Q: How does a binder grip a surface that mixes charged side chains, which are costly to pull out of water, with aromatic rings that favor burial? The target is an ArnR1-like winged helix-turn-helix domain-containing protein from Nitrososphaerota.

Target sequence: MSERWSPEDNETLWPWLLRGIYEMKGGVVGRTVLMTNVVEYIKAKNYWGNELELEKYLRINAGDSYRRNLYKITRWMIDRGFLRNHADFHEVSITRQGINMLGKHFPEFQ

Starting minibinder: QHRPTTPADPEDFASMAAFLAKSGATADEIRRDLAAYARELGVSLEDVLRDLRDNAPALRQYPALRELLSQ

Folding the sequences together gives this model.
């Protein structure tokens, strides 16, 4: 793990965040989620067991707050077209491109 | 008054501030996170806050930012 947020952190985190968004809304394009709720969903589901410590990644150089790093990854995902920004980079929805990329990364998805 | 969806800009302090407020951060938490980001970029937090006061009036819709920008 680097001392700063790096491109590798984005590549590690986007598939898991996108998967959480997809599962929270049943894969319905246009339905919105709040990114802090996505983090809580992923923590509660523990889909990835001990392999992904999402909160630890989000706290890199952030002290007790993960919000700054969550903003950075969310904005990165919007910039790449995986998500649509509905309000303040916090309320987002998955795009068709996001669903396609999720399916390429996790073969069990469409 | 109300800003539409902002185009992508990874260094946009106004976008970060809005995200933090929407995610439930307090004025003190937002100040700390903006200070940390300003330090990373080598700019003064006071200059950032002045710019937000002058050029991003819609941020005052969030109570935490109304408090922070009134300091």
């Amino acid at each position: 793990m680097s001392e700063r947020w790096s491109p590798e952190d984005n590549e590690t985190l986007w598939p898991w965040l996108l998967r959480g968004i997809y599962e929270m809304k049943g894969g319905v394009v246009g339905r919105t989620v709040l990114m802090t709720n996505v983090v809580e969903y992923i923590k509660a589901k523990n889909y990835w067991g001990n392999e992904l410590e999402l909160e630890k990644y989000l706290r890199i150089n952030a002290g007790d707050s993960y919000r700054r790093n969550l903003y950075k990854i969310t904005r990165w995902m919007i910039d790449r077209g995986f998500l649509r920004n509905h309000a303040d980079f916090h309320e987002v929805s998955i795009t068709r491109q996001g669903i396609n990329m999720l399916g390429k990364h996790f073969p069990e998805f469409q | 008054q109300h800003r539409p969806t902002t185009p992508a800009d990874p260094e946009d302090f106004a976008s970060m501030a809005a995200f933090l407020a929407k995610s439930g951060a307090t004025a003190d938490e937002i100040r700390r996170d903006l200070a940390a980001y300003a330090r990373e970029l080598g700019v003064s937090l006071e200059d950032v806050l002045r710019d937000l006061r002058d050029n991003a009036p819609a941020l005052r819709q969030y109570p935490a930012l109304r408090e922070l920008l009134s300091q």

A: Generally, by covering the rings while giving the charges partners. Here the binder's first helix lies against target R67, Y71 and the loop around F89, while its second offers acidic residues to target R67, R68 and K72. All structures and changes in binding are computed, not measured. Each step builds on the best design so far, the reference.

Q: What happens with D12I and F19L, both in the first helix?

A: The pair ranks far worse. Binder D12 only grazes the target, whereas F19 nestles among target R67, L70, Y71, F89 and H90. The variant cannot be placed reliably; losing the ring is a plausible cause, though the substitutions are not separated.

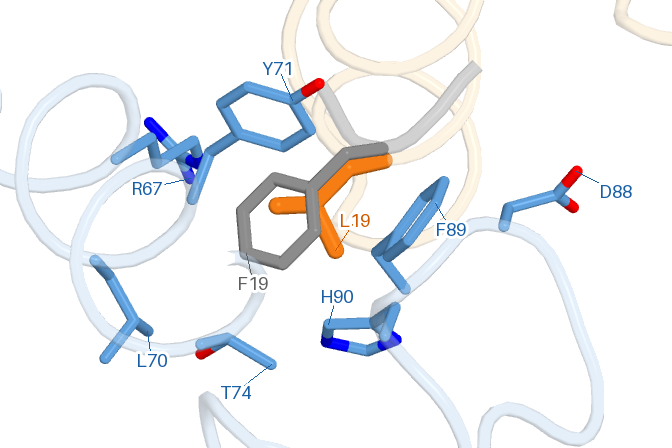
F19L overlaid on the reference pose near target Y71, F89 and H90, with the old side chain gray, the new orange and target residues blue. Dashes in these pictures mark polar contacts in a single prediction; the description keeps to bonds found in a majority of the models.

Q: And K22V, further along that helix?

A: It ranks better and becomes the reference. The lysine merely brushes target D88 and H90, while valine rests against H90, perhaps because a compact side chain settles more easily. Binder D12 also gains a hydrogen bond to target Y71.

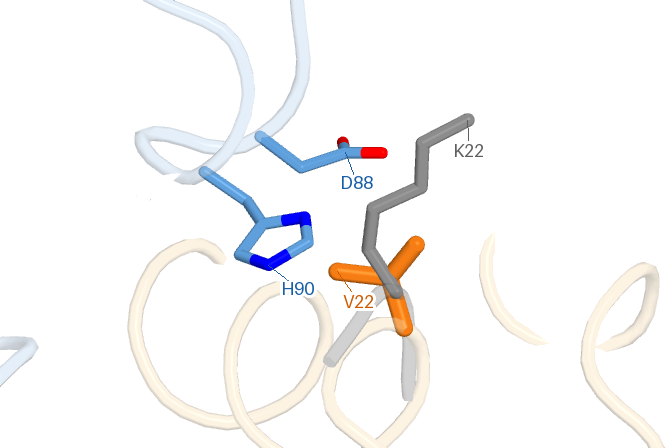
K22V beside target D88 and H90.

Q: What about F19I alone?

A: The calculation strongly disfavors it and finds no dependable binding mode. Isoleucine is hydrophobic too, but its branched shape probably cannot replace a flat ring among the target's aromatics.

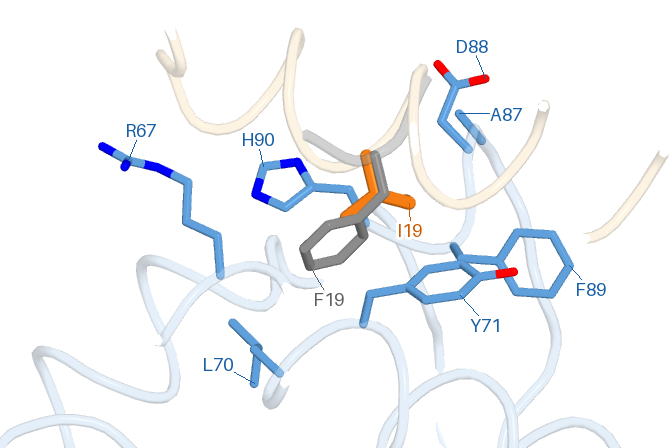
F19I overlaid on the reference pose near target L70, Y71 and F89.

Q: And F19D with L20D?

A: They rank far worse, leaving the pose uncertain. Binder L20 normally leans on target R67, next to F19. Although that arginine could pair with an acid, burying carboxylates here probably costs too much.

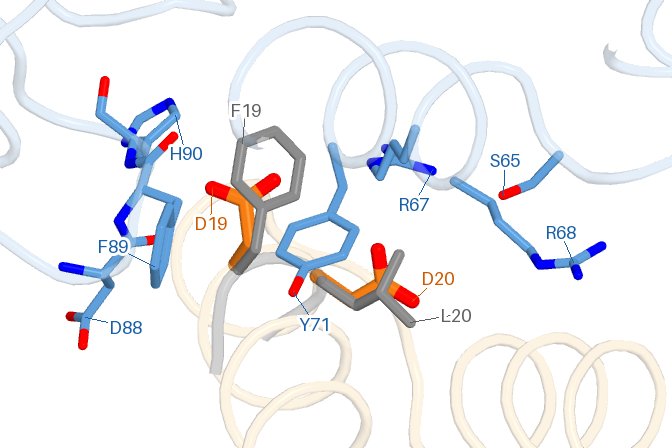
F19D and L20D overlaid on the reference pose near target R67, R68 and Y71.

Q: How about F19Y with E40N, the latter in the second helix?

A: This step is predicted to be strongly deleterious. It adds a hydroxyl to the ring and removes the charge behind E40's salt bridge to target R68. No trustworthy complex emerges, and this pair alone cannot apportion blame.

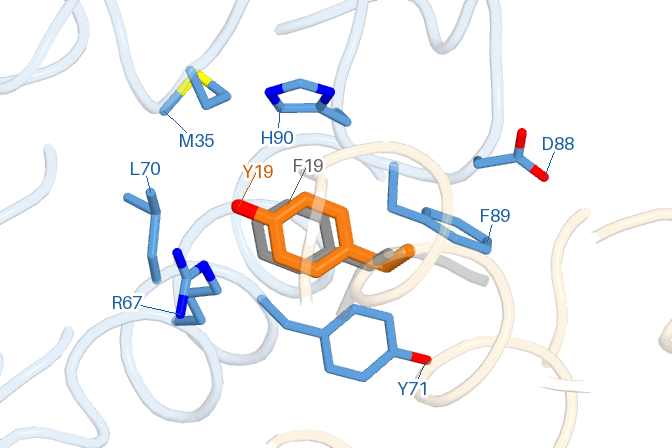
F19Y among target M35, L70, Y71 and H90.

Q: What does Y37I do in the second helix?

A: It is predicted to be neutral and is not kept. Tyrosine has no stable contact in this reference, and isoleucine reaches target R68. However, binder D33 stops packing there and D12 loses its hydrogen bond to target Y71, possibly cancelling the gain.

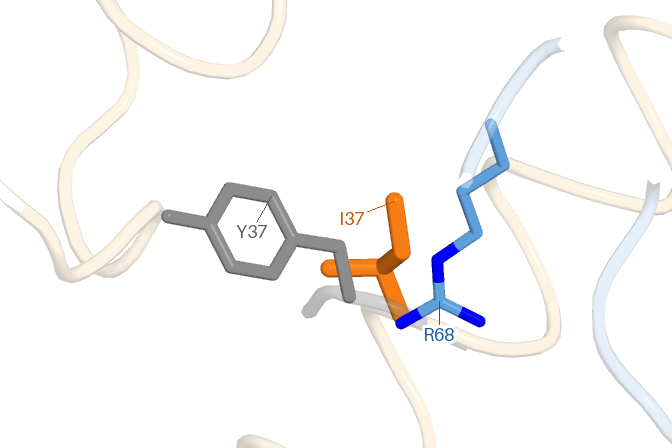
Y37I beside target R68.

Q: And F19Y by itself?

A: It ranks far worse, with no reliable placement, so the hydroxyl does harm even without E40N. The pocket may lack room or a hydrogen-bond partner for it.

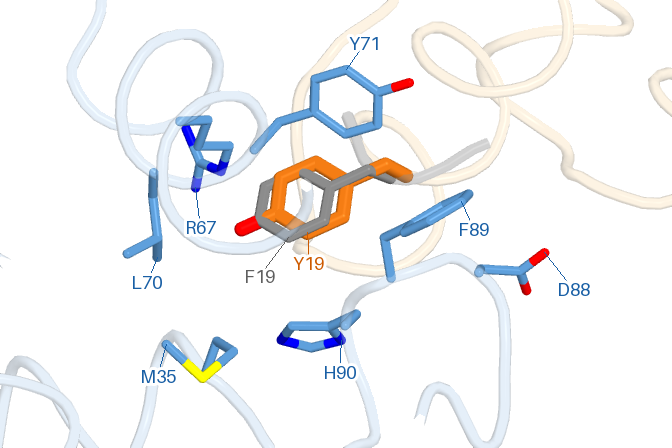
F19Y with target M35, R67, Y71 and F89.

Q: What about S15F with L20R?

A: Together they are heavily disfavored, and their contacts are uncertain. Binder S15, in the first helix, touches target Y71 and F89. A rigid ring might crowd them, or the new arginine might repel target R67.

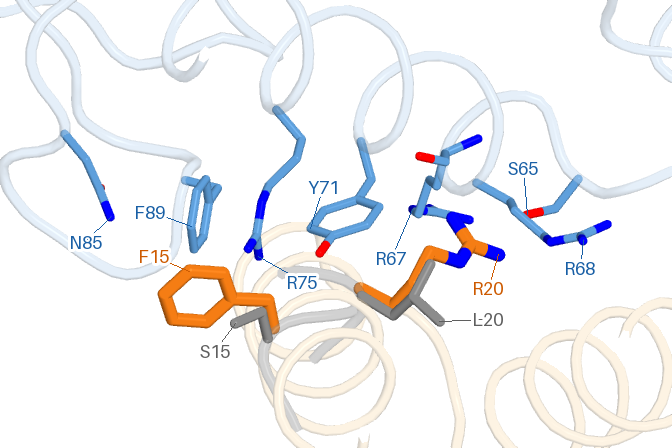
S15F and L20R overlaid on the reference pose near target R67, Y71 and F89.

Q: How does F19H fare?

A: It ranks far worse and yields no convincing complex. Histidine keeps a flat ring, but one that is presumably too small or polar for phenylalanine's pocket.

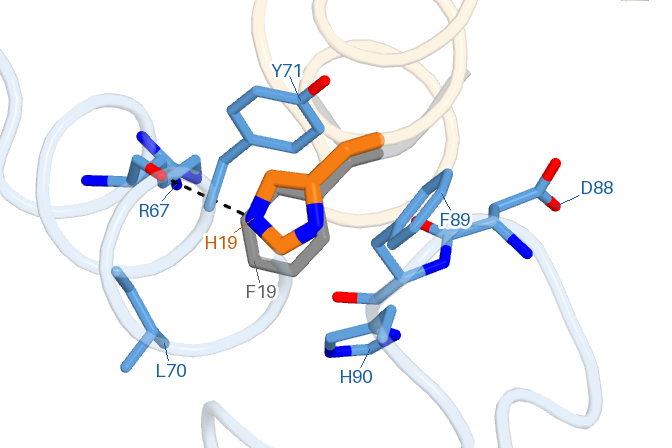
F19H among target L70, Y71, F89 and H90.

Q: And D12E?

A: The ranking is essentially unchanged, so D12 stays. Aspartate hydrogen-bonds to target Y71 and forms a salt bridge with target R75; the longer glutamate simply lies against R75. Binder M16 loses contact with target R68, while S15 trades packing on Y71 for a hydrogen bond, which may compensate.

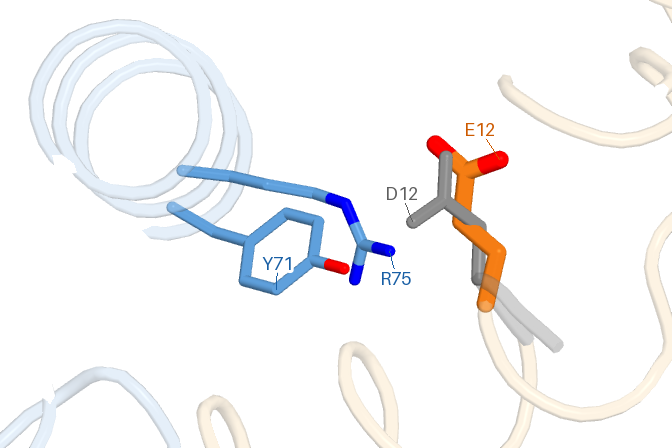
D12E beside target Y71 and R75.

Q: What about E29D in the second helix?

A: It comes out neutral and is not carried forward. The shorter acid loses the salt bridge to target R67, suggesting that this pairing adds little, as is common where water competes for the charges.

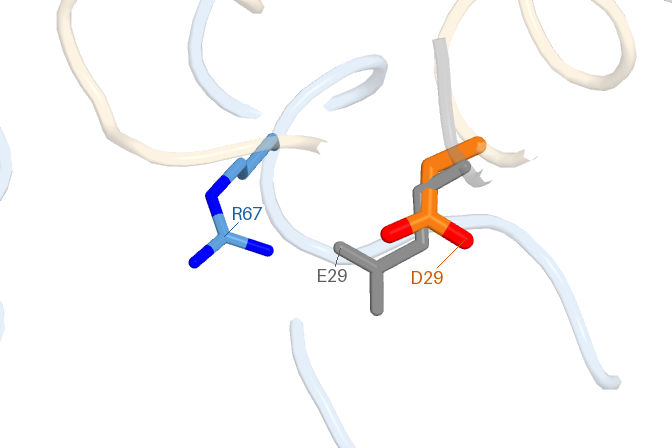
E29D near target R67.

Q: And S23E, at the end of the first helix?

A: The calculation disfavors it sharply. Serine sits against target R67, with a hydrogen bond involving the backbone. The variant's position is unresolved, but glutamate may be too bulky there despite its complementary charge.

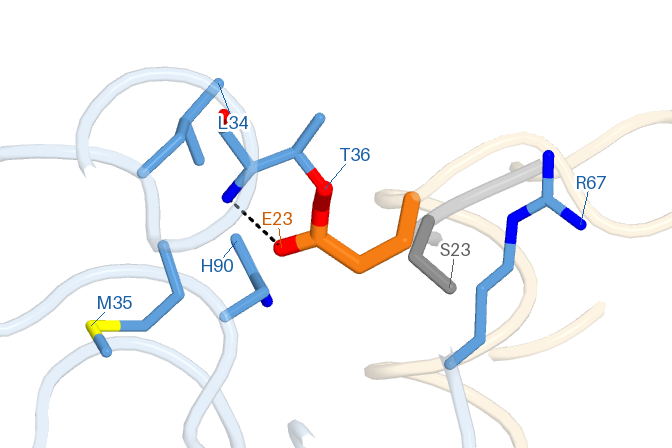
S23E near target M35, T36 and R67.

Q: What does L20Q do?

A: It ranks worse. Glutamine still touches target R67, but binder E29 loses its salt bridge there. Since E29D tolerates that loss, a likelier explanation is that leucine better suits the arginine's hydrocarbon stem.

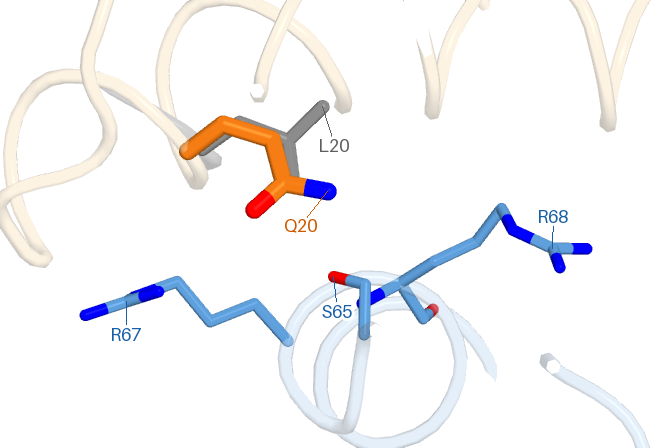
L20Q beside target S65, R67 and R68.

Q: And F19L with L20E?

A: The combination is predicted to be severely deleterious, without a credible pose. It removes the ring from the pocket and puts a charge where leucine covers target R67; either could contribute.

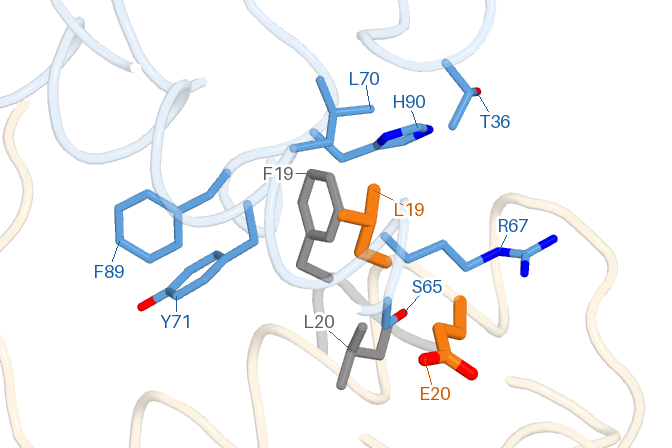
F19L and L20E near target R67, Y71 and F89.

Q: How about S15R with V22R?

A: This ranks far better and becomes the reference. Binder R15 keeps serine's contact with target F89, reaches D88 and hydrogen-bonds to Y71. Binder R22 retains valine's contact with target H90 and adds a salt bridge to D88. Elsewhere, binder A25 and A36 gain packing on target R67 and R68 respectively, while binder D33 and Y62 lose hydrogen bonds. Long cationic side chains seem to suit this acidic, aromatic loop, but neither substitution can be credited alone.

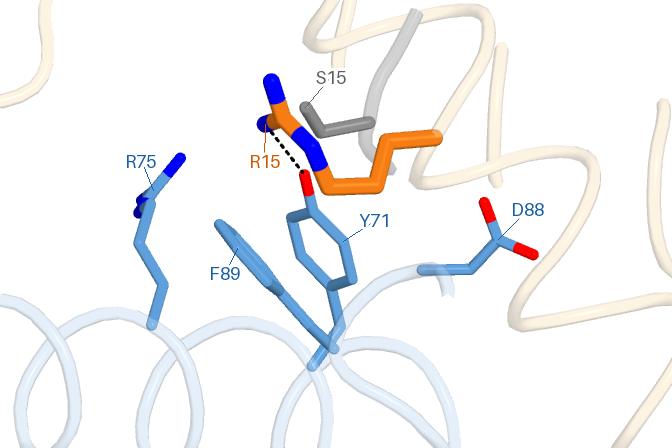
S15R among target Y71, R75, D88 and F89.

Q: What does F19H do in this background?

A: Again it ranks far worse, with no dependable pose. The arginines apparently cannot make up for phenylalanine's packing.

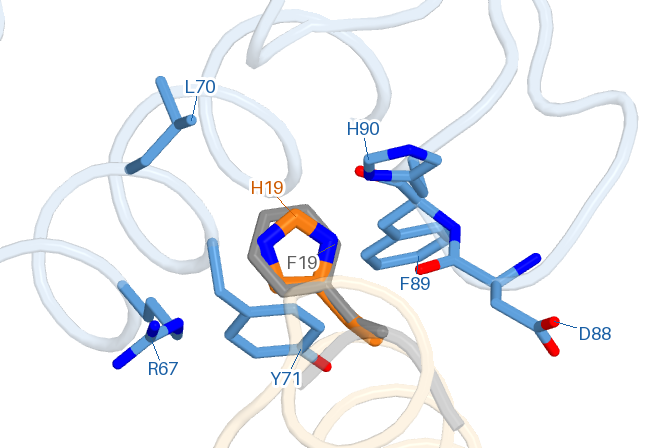
F19H with target R67, Y71, F89 and H90.

Q: And R22D with A35S?

A: The pair is disfavored. Aspartate touches and hydrogen-bonds to target H90, but the salt bridge to target D88 disappears, as does binder R15's hydrogen bond to target Y71. Position 35, in the second helix, makes no lasting contact either way, so the charge reversal is the likelier cause, though it is not isolated.

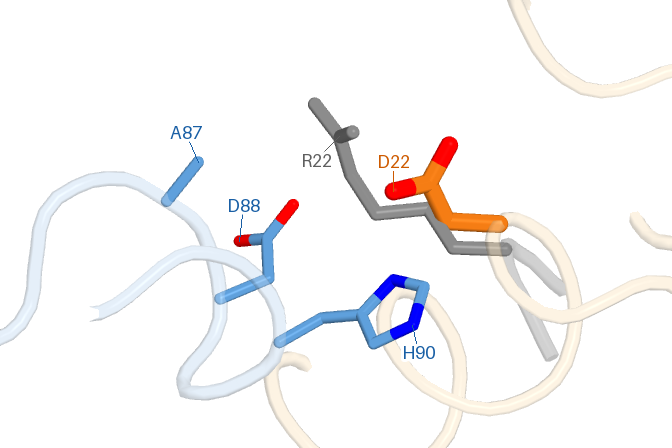
R22D beside target A87, D88 and H90.

Q: What about Y37Q?

A: It is predicted to be beneficial and is kept. In this reference, tyrosine lies against target K72 and hydrogen-bonds to target R75; glutamine instead hydrogen-bonds to target R68. Binder D33 loses its salt bridge to R68, and R15 its hydrogen bond to target Y71, so the contacts do not readily explain the gain.

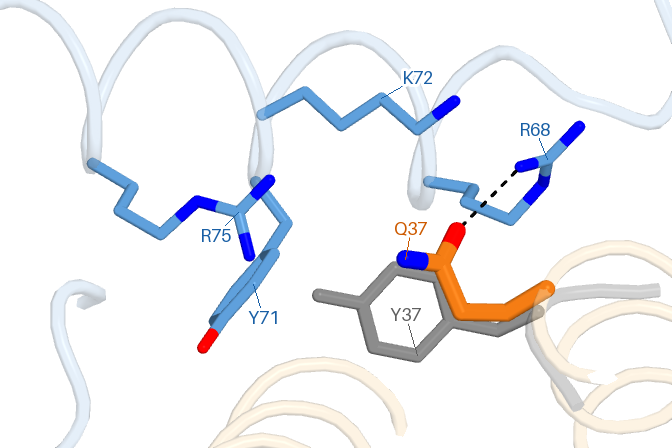
Y37Q among target R68, Y71, K72 and R75.

Q: Which design ranks best overall?

A: The one carrying S15R, K22R (by way of valine) and Y37Q. It ranks far better than the start, and its interface is predicted with confidence.

Its sequence: QHRPTTPADPEDFARMAAFLARSGATADEIRRDLAAQARELGVSLEDVLRDLRDNAPALRQYPALRELLSQ

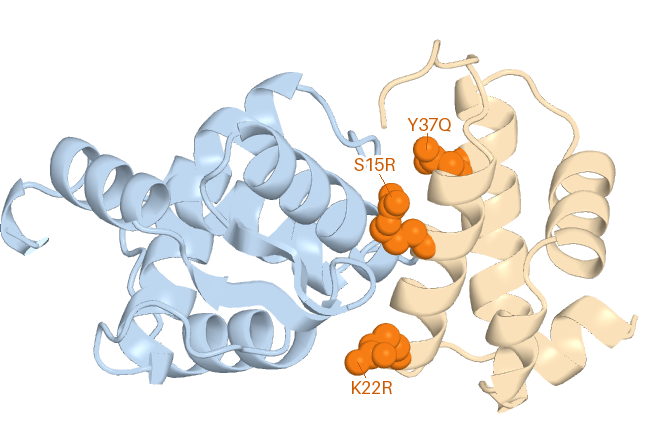
The whole final complex, with the target pale blue, the binder pale orange and the side chains changed by S15R, K22R and Y37Q as orange spheres.

Q: So what does this target want from a binder?

A: Above all, the predictions favor phenylalanine at binder position 19, enclosed by target R67, L70, Y71, F89 and H90. Every variant replacing it ranks far worse, even with another aromatic ring. Beside it, they favor hydrophobic L20 and small S23 against target R67, and arginines together at 15 and 22 around target D88.

The edges are more tolerant: either acid serves at binder positions 12 and 29, and glutamine at 37 is favored facing target R68. The predictions argue against polar replacements at 20, glutamate at 23 and probably an acid at 22. A nearby opposite charge is not reason enough to put a charged side chain into a closely packed position.